The target is a DUF6507 family protein from an unclassified Arthrobacter.

Target sequence: MSLNGWNIDTAAMQGILSEVGTGTETLTLEQGSLRGAMEAAAGSVNSALIAGALAEIHDQYLAPLVASAAQRAGRVKDQTGLAVQAYIDGDQSMADTANRHASTPAPSVEPKPQMEPVE

Starting binder: SLESLLEAVKEMKKIFQKTEEQVEKYGPDGDELEKGFDFHEKFFDFLEDAIEDDIEDDDDDDDDEYAGVEKYLQELKKAFPSAKFAALLN

Modelled complex:
């Protein structure tokens, strides 16, 4: 099925979704790589104090930071995917609703009033 | 060994820098994440420097091979309570 501008916009949006998806997968892999690197560091020394400190810093600070970044990127991927899927479906009312949600960043400071979609 | 530890710490730093780059390129706006990444990058830099200082110390005390790094980590661990850790960010 091909529509005039829809297919061109759809291909570009799917490319953006693929790049966001690749980025989120990379962040997930980097969580495991960071843990592996910490374990290698801990295993490279004869000091239980150094190994314990490295593990504590990883478990309490490094891993939670990377995990938070991965979860936030996953939420962006999911919102982008909803907007792209609504565009692909060609339903203008559903596309407008999903697009408004995806194009409105979720600031952590103040939520904006949403427009009423039911009207 | 200290050299093996240094290489492992450099690898952790490299992974951490890659993670930061991915967040900047493809992730959400990362105001608090960017501050967290910057702080931990400085932590890796200080740790790397402590290891390098121990490597370059010619005192060759076998019992003290890790003494500088252990001292640094012990002092950091004492400061790790969230209030003291937050002070290191400043």
């Amino acid at each position: 099925m091909s529509l005039n501008g829809w297919n061109i916009d759809t291909a570009a949006m799917q490319g953006i979704l693929s790049e966001v998806g690749t980025g989120t997968e990379t962040l997930t892999l980097e969580q495991g790589s960071l843990r592996g690197a910490m374990e290698a560091a801990a295993g490279s020394v004869n000091s239980a104090l150094i190994a314990g400190a490295l593990a504590e810093i990883h478990d309490q600070y490094l891993a939670p930071l990377v995990a938070s970044a991965a979860q936030r990127a996953g939420r962006v991927k999911d919102q982008t995917g909803l907007a792209v899927q609504a565009y692909i479906d060609g339903d203008q009312s559903m596309a407008d609703t999903a697009n408004r949600h995806a194009s409105t960043p979720a600031p952590s400071v103040e939520p904006k009033p949403q427009m009423e979609p039911v009207e | 060994s200290l050299e093996s530890l240094l290489e492992a710490v450099k690898e952790m730093k490299k992974i951490f820098q890659k993670t930061e780059e991915q967040v900047e390129k493809y992730g959400p706006d990362g105001d608090e994440l960017e501050k967290g990444f910057d702080f931990h990058e400085k932590f890796f830099d200080f740790l790397e420097d402590a290891i390098e200082d121990d490597i370059e110390d010619d005192d060759d005390d076998d019992d003290d091979e890790y003494a500088g790094v252990e001292k640094y980590l012990q002092e950091l661990k004492k400061a790790f309570p969230s209030a003291k850790f937050a002070a290191l960010l400043n």

Every structure and binding outcome here is a computed prediction, not a measurement.

## Variant 1

Q: In the starting binder, the first parent, Ala8 (helix 1) touches target Ala41 and Phe43 (helix 2) touches target Ile57. Does changing both to Met raise, lower or preserve predicted binding?

A: It lowers it, and the parent stays. The variant has no reliable modelled placement, so neither edit can be singled out.

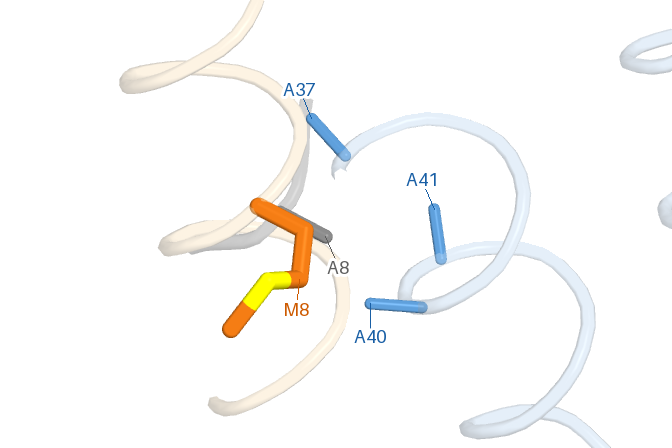
Ala8 to Met near target Ala37, Ala40 and Ala41, with the old side chain gray, the new orange and target residues blue. Here and below, any dashes link polar atoms that lie close in one sampled model; the text follows the consensus of the predictions, so the two can differ.

## Variant 2

Q: Binder Phe85 (helix 3) rests against target Tyr61. Is the Phe85 to Met variant a tighter or looser predicted binder than the parent?

A: Tighter, and it becomes the parent. Met85 only grazes Tyr61, and binder Pro28 and Asp29 lose target Arg72. These contacts do not explain the gain.

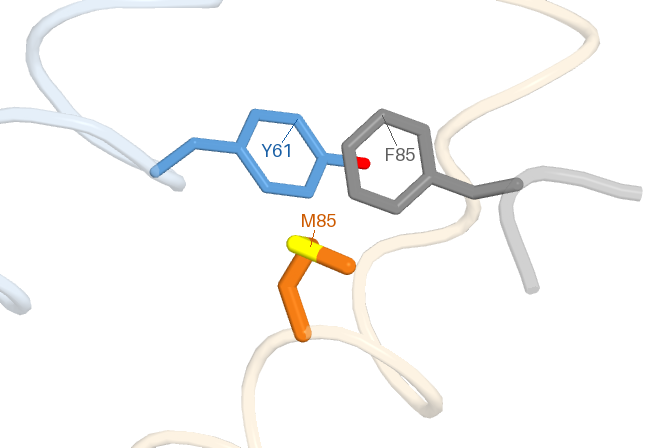
Phe85 to Met beside target Tyr61, with the old binder laid onto the new pose.

## Variant 3

Q: Binder Thr19 (helix 1) touches target Leu27 and Val66 and hydrogen-bonds to target Glu30. Does predicted binding survive Thr19 to Ser intact?

A: Yes, about intact, and the parent stays. Ser19 loses Leu27 but keeps the rest, suggesting that threonine's methyl group adds little.

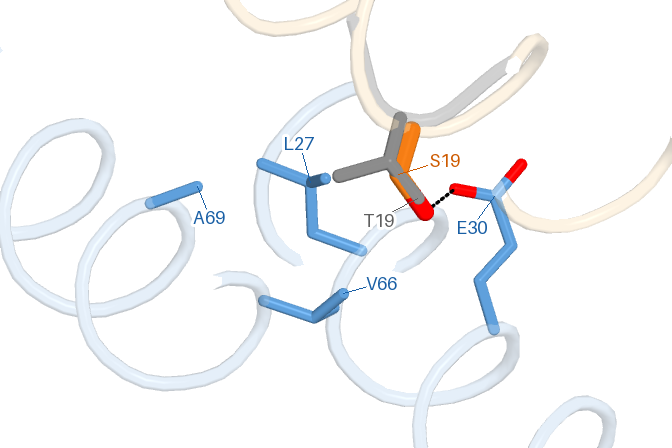
Thr19 to Ser among target Leu27, Glu30, Val66 and Ala69.

## Variant 4

Q: Binder Phe37 (helix 2) meets target Leu65 and Ala69, and binder Leu89 (a loop) also meets Leu65. What do Phe37 to Trp and Leu89 to Tyr do to predicted binding?

A: They leave it essentially unchanged, so neither is kept. Trp37 holds the same partners. Tyr89 adds target Tyr61 and Pro64 and hydrogen-bonds to Tyr61's backbone, without net benefit.

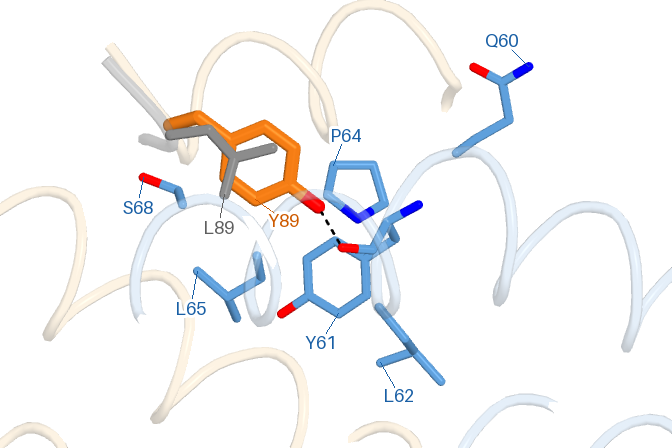
Leu89 to Tyr near target Tyr61, Pro64 and Leu65.

## Variant 5

Q: Binder Tyr66 (helix 3) lies against target Val45 and Ile50. Does Tyr66 to Met raise, lower or preserve predicted binding?

A: It lowers it, and the parent stays. The modelled pose becomes uncertain. A broad, rigid ring may cover this hydrophobic patch better than a flexible chain.

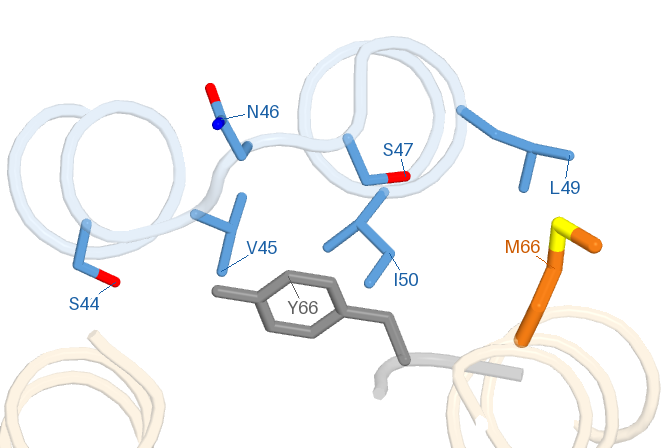
Tyr66 to Met near target Val45 and Ile50, with the variant laid onto the parent's pose.

## Variant 6

Q: In binder helix 1, Ala8 touches target Ala41, and Gln22 touches target Thr26 and Leu27. With Ala8 to Asn and Gln22 to Leu, is predicted binding tighter or looser?

A: Tighter, and both edits carry forward. Asn8 adds target Ala40, while Leu22 keeps its partners and plausibly suits nonpolar Leu27 better than an amide does. Either edit could be responsible.

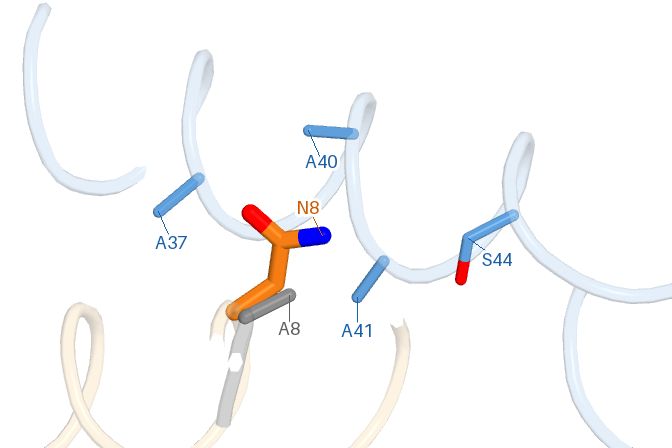
Ala8 to Asn near target Ala40 and Ala41.

## Variant 7

Q: Binder Glu70 (helix 3) hydrogen-bonds to target Ser47 and touches target Leu49 and Ile50. Does predicted binding survive Glu70 to Asp intact?

A: No, it weakens, and the parent stays. No dependable pose emerges. Asp keeps the charge but is one carbon shorter, so reach probably matters.

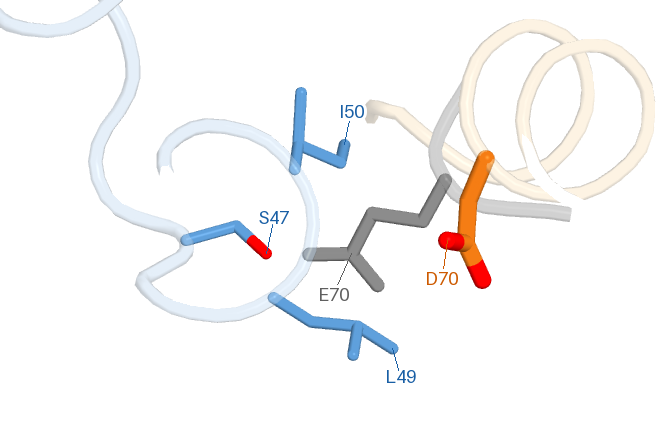
Glu70 to Asp beside target Ser47, Leu49 and Ile50.

## Variant 8

Q: Binder Leu5 (helix 1) meets target Ala41, Val45 and Ile50, and its backbone hydrogen-bonds to target Ser44. Binder Glu70 still holds target Ser47, Leu49 and Ile50. What do Leu5 to His and Glu70 to Arg do to predicted binding?

A: They impair it severely, and both are dropped. The binder cannot be placed reliably. Polar histidine may suit the hydrophobic patch poorly, and arginine reverses the charge and adds length, but their effects cannot be separated.

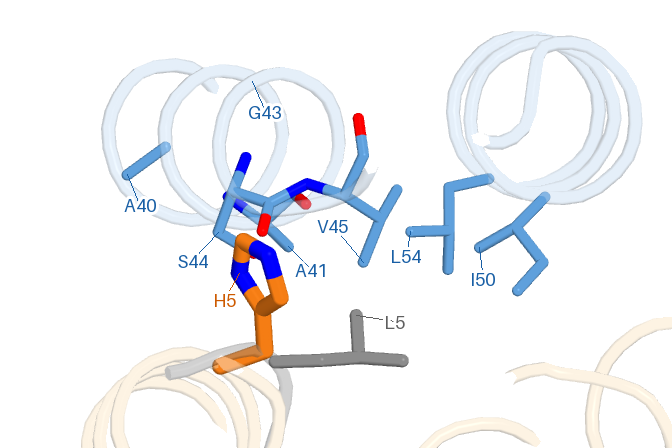
Leu5 to His near target Ala41, Val45 and Ile50, with the variant laid onto the parent's pose.

## Variant 9

Q: Binder His40 (helix 2) touches target Tyr61, Leu62 and Leu65. Does His40 to Met raise, lower or preserve predicted binding?

A: It raises it, giving a new parent. Met40 loses Tyr61 but keeps both leucines, which likely prefer its nonpolar chain to a polar ring.

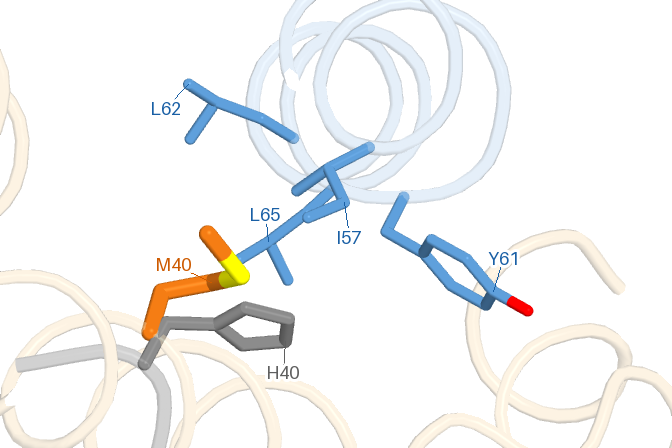
His40 to Met among target Ile57, Tyr61, Leu62 and Leu65.

## Variant 10

Q: Binder Gly30 (a loop) has no lasting target contact. Binder Phe80 (helix 3) touches target Ile57 and Tyr61, hydrogen-bonding to the latter through its own backbone. With Gly30 to Glu and Phe80 to Ile, is predicted binding tighter or looser?

A: Tighter, and both edits carry forward. Glu30 forms a salt bridge with target Arg72. Ile80 keeps its partners but loses the hydrogen bond, while binder Phe39 and Met40 gain Tyr61. Charge pairing and repacking may each contribute.

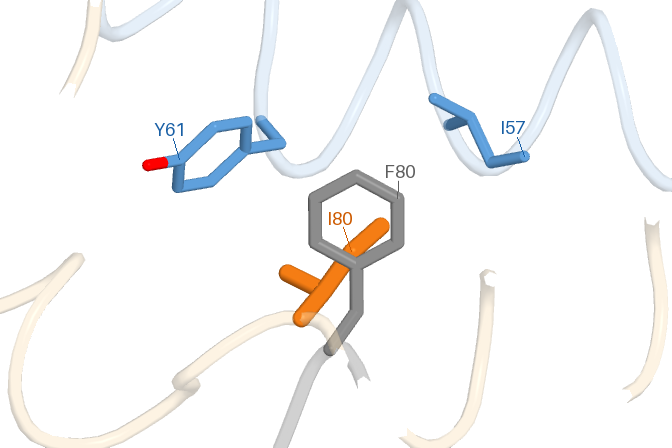
Phe80 to Ile beside target Ile57 and Tyr61.

## Variant 11

Q: Binder Lys77 (helix 3) lies along target Ala53, Glu56 and Ile57, forming a salt bridge with Glu56. Does predicted binding survive Lys77 to Val intact?

A: Yes, about intact, and the parent stays. Val77 touches the same residues without the salt bridge, which therefore seems dispensable.

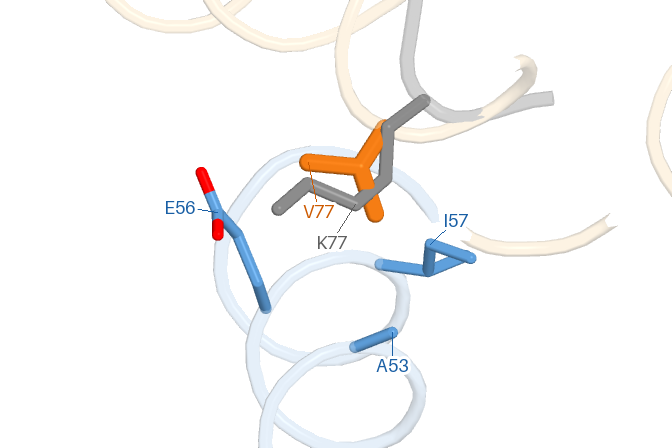
Lys77 to Val against target Ala53, Glu56 and Ile57.

## Variant 12

Q: Binder Leu76 (helix 3) makes no consistent contact with the target. What does Leu76 to Tyr do to predicted binding?

A: It leaves it about the same and is not kept. Tyr76 only brushes target Ile57, probably too lightly to matter.

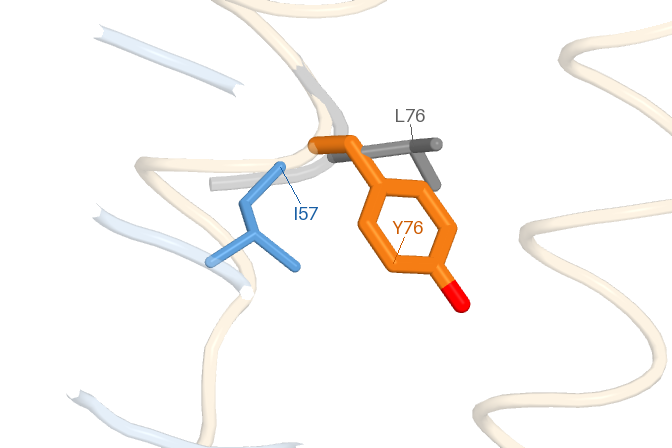
Leu76 to Tyr near target Ile57.

## Variant 13

Q: Binder Ile80 touches target Ile57 and Tyr61. Does Ile80 to Val raise, lower or preserve predicted binding?

A: It roughly preserves it, and the parent stays. The shorter Val80 keeps only Tyr61, suggesting that this position need not reach Ile57.

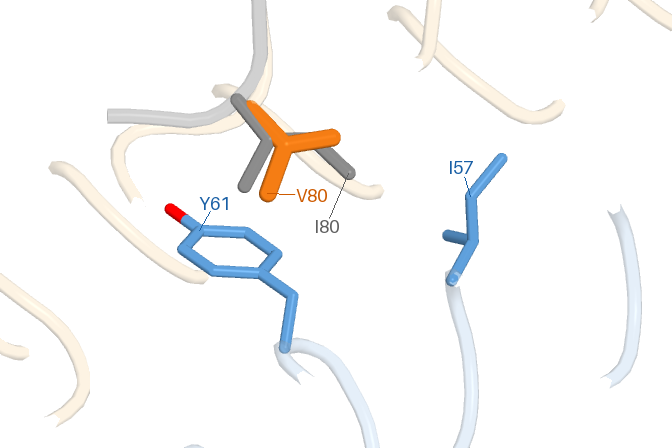
Ile80 to Val beside target Ile57 and Tyr61.

## Variant 14

Q: In binder helix 3, Lys77 retains its salt bridge with target Glu56, and Ala87 has no regular target contact. With Lys77 to Val and Ala87 to Asn, is predicted binding tighter or looser?

A: Tighter, and this becomes the parent. Val77 again keeps its neighbours without the salt bridge. Asn87 hydrogen-bonds to target Tyr61, and binder Lys84 now hydrogen-bonds to target Gln60. Since Val77 alone changes little in the same parent, Asn87 likely drives the gain, at least alongside Val77.

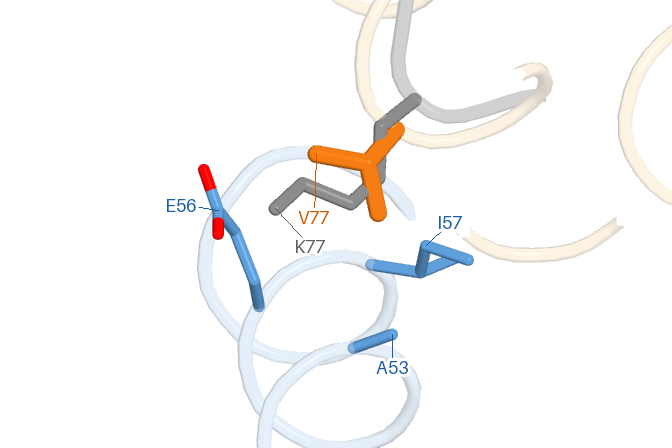
Lys77 to Val near target Ala53, Glu56 and Ile57.

## Variant 15

Q: Binder Leu5 meets target Ala41, Val45 and Ile50, and binder Thr19 now touches only target Val66. Does predicted binding survive Leu5 to Phe and Thr19 to Ser intact?

A: No, it weakens, and both are dropped. Phe5 reaches target Leu54 as well, while Ser19 only skims target Leu27, Glu30 and Val66. Ser19 is tolerated in an earlier parent, so phenylalanine's bulk is the likelier cause, though it is not tested alone.

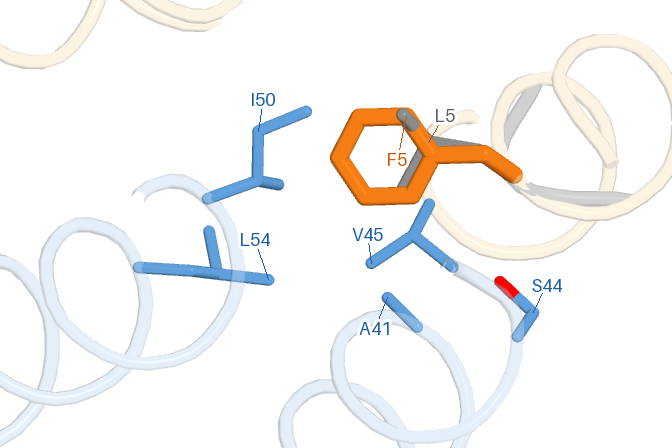
Leu5 to Phe among target Ala41, Val45, Ile50 and Leu54.

## Variant 16

Q: In binder helix 1, Lys18 grazes target Glu30, and Tyr26 covers target Glu19, Val20 and Gly23. What do Lys18 to Ser and Tyr26 to Leu do to predicted binding?

A: They impair it, and the parent stays. Ser18 hydrogen-bonds to target Glu30, Leu26 trades target Glu19 for Leu27 and Ala73, and binder Lys84 loses target Gln60. Losing a positive charge near glutamate, or a flat ring over glycine, could each be costly.

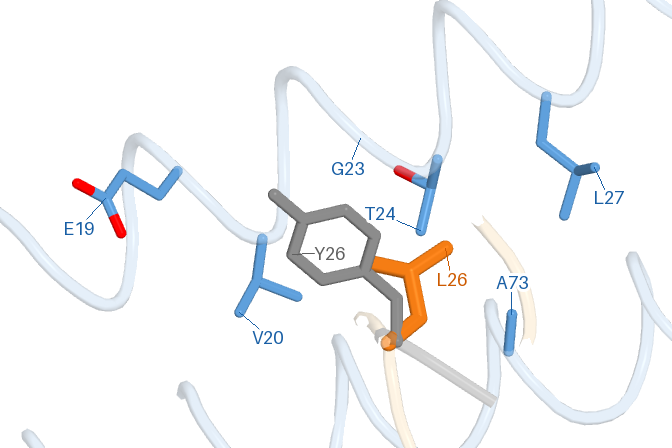
Tyr26 to Leu near target Glu19, Val20, Gly23, Leu27 and Ala73.

## What the target wants

The best design is variant 14, predicted to bind far better than the start.

Final binder: SLESLLENVKEMKKIFQKTEELVEKYGPDEDELEKGFDFMEKFFDFLEDAIEDDIEDDDDDDDDEYAGVEKYLQELVKAIPSAKMANLLN

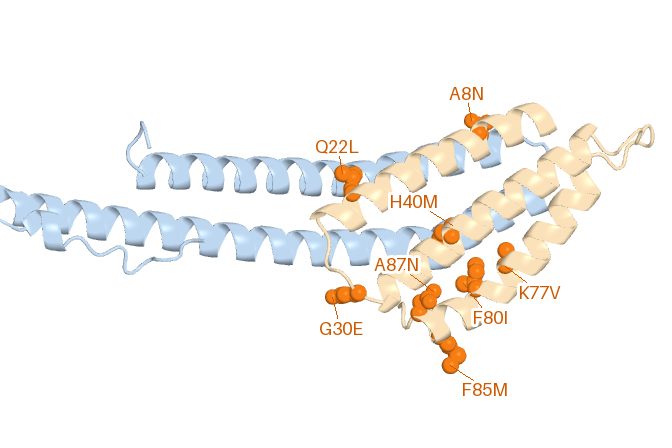
The whole final complex, with the target pale blue, the binder pale orange and side chains that differ from the start as orange spheres.

The predictions favor nonpolar side chains along the target's hydrophobic helical faces. Binder Leu5 and Tyr66 cover target Val45 and Ile50, while binder Phe37, Met40 and Phe43 cover the stretch from target Ile57 to Ala69. Met is favored over His at binder position 40 and, less explicably, over Phe at 85.

They also favor well-placed polar groups: binder Glu70 at target Ser47, Asn87 at target Tyr61, and possibly Glu30 at target Arg72. Binder Asn8 with Leu22, and Glu30 with Ile80, are supported only as pairs. Binder positions 19, 76, 77 and 80 tolerate the single edits tried.

The predictions argue against shortening binder Glu70 or replacing Tyr66 with Met. Replacements of binder Leu5, Lys18, Tyr26 and Phe43 are also suspect, though each is tested only alongside another edit. Extra contacts alone do not ensure better predicted binding.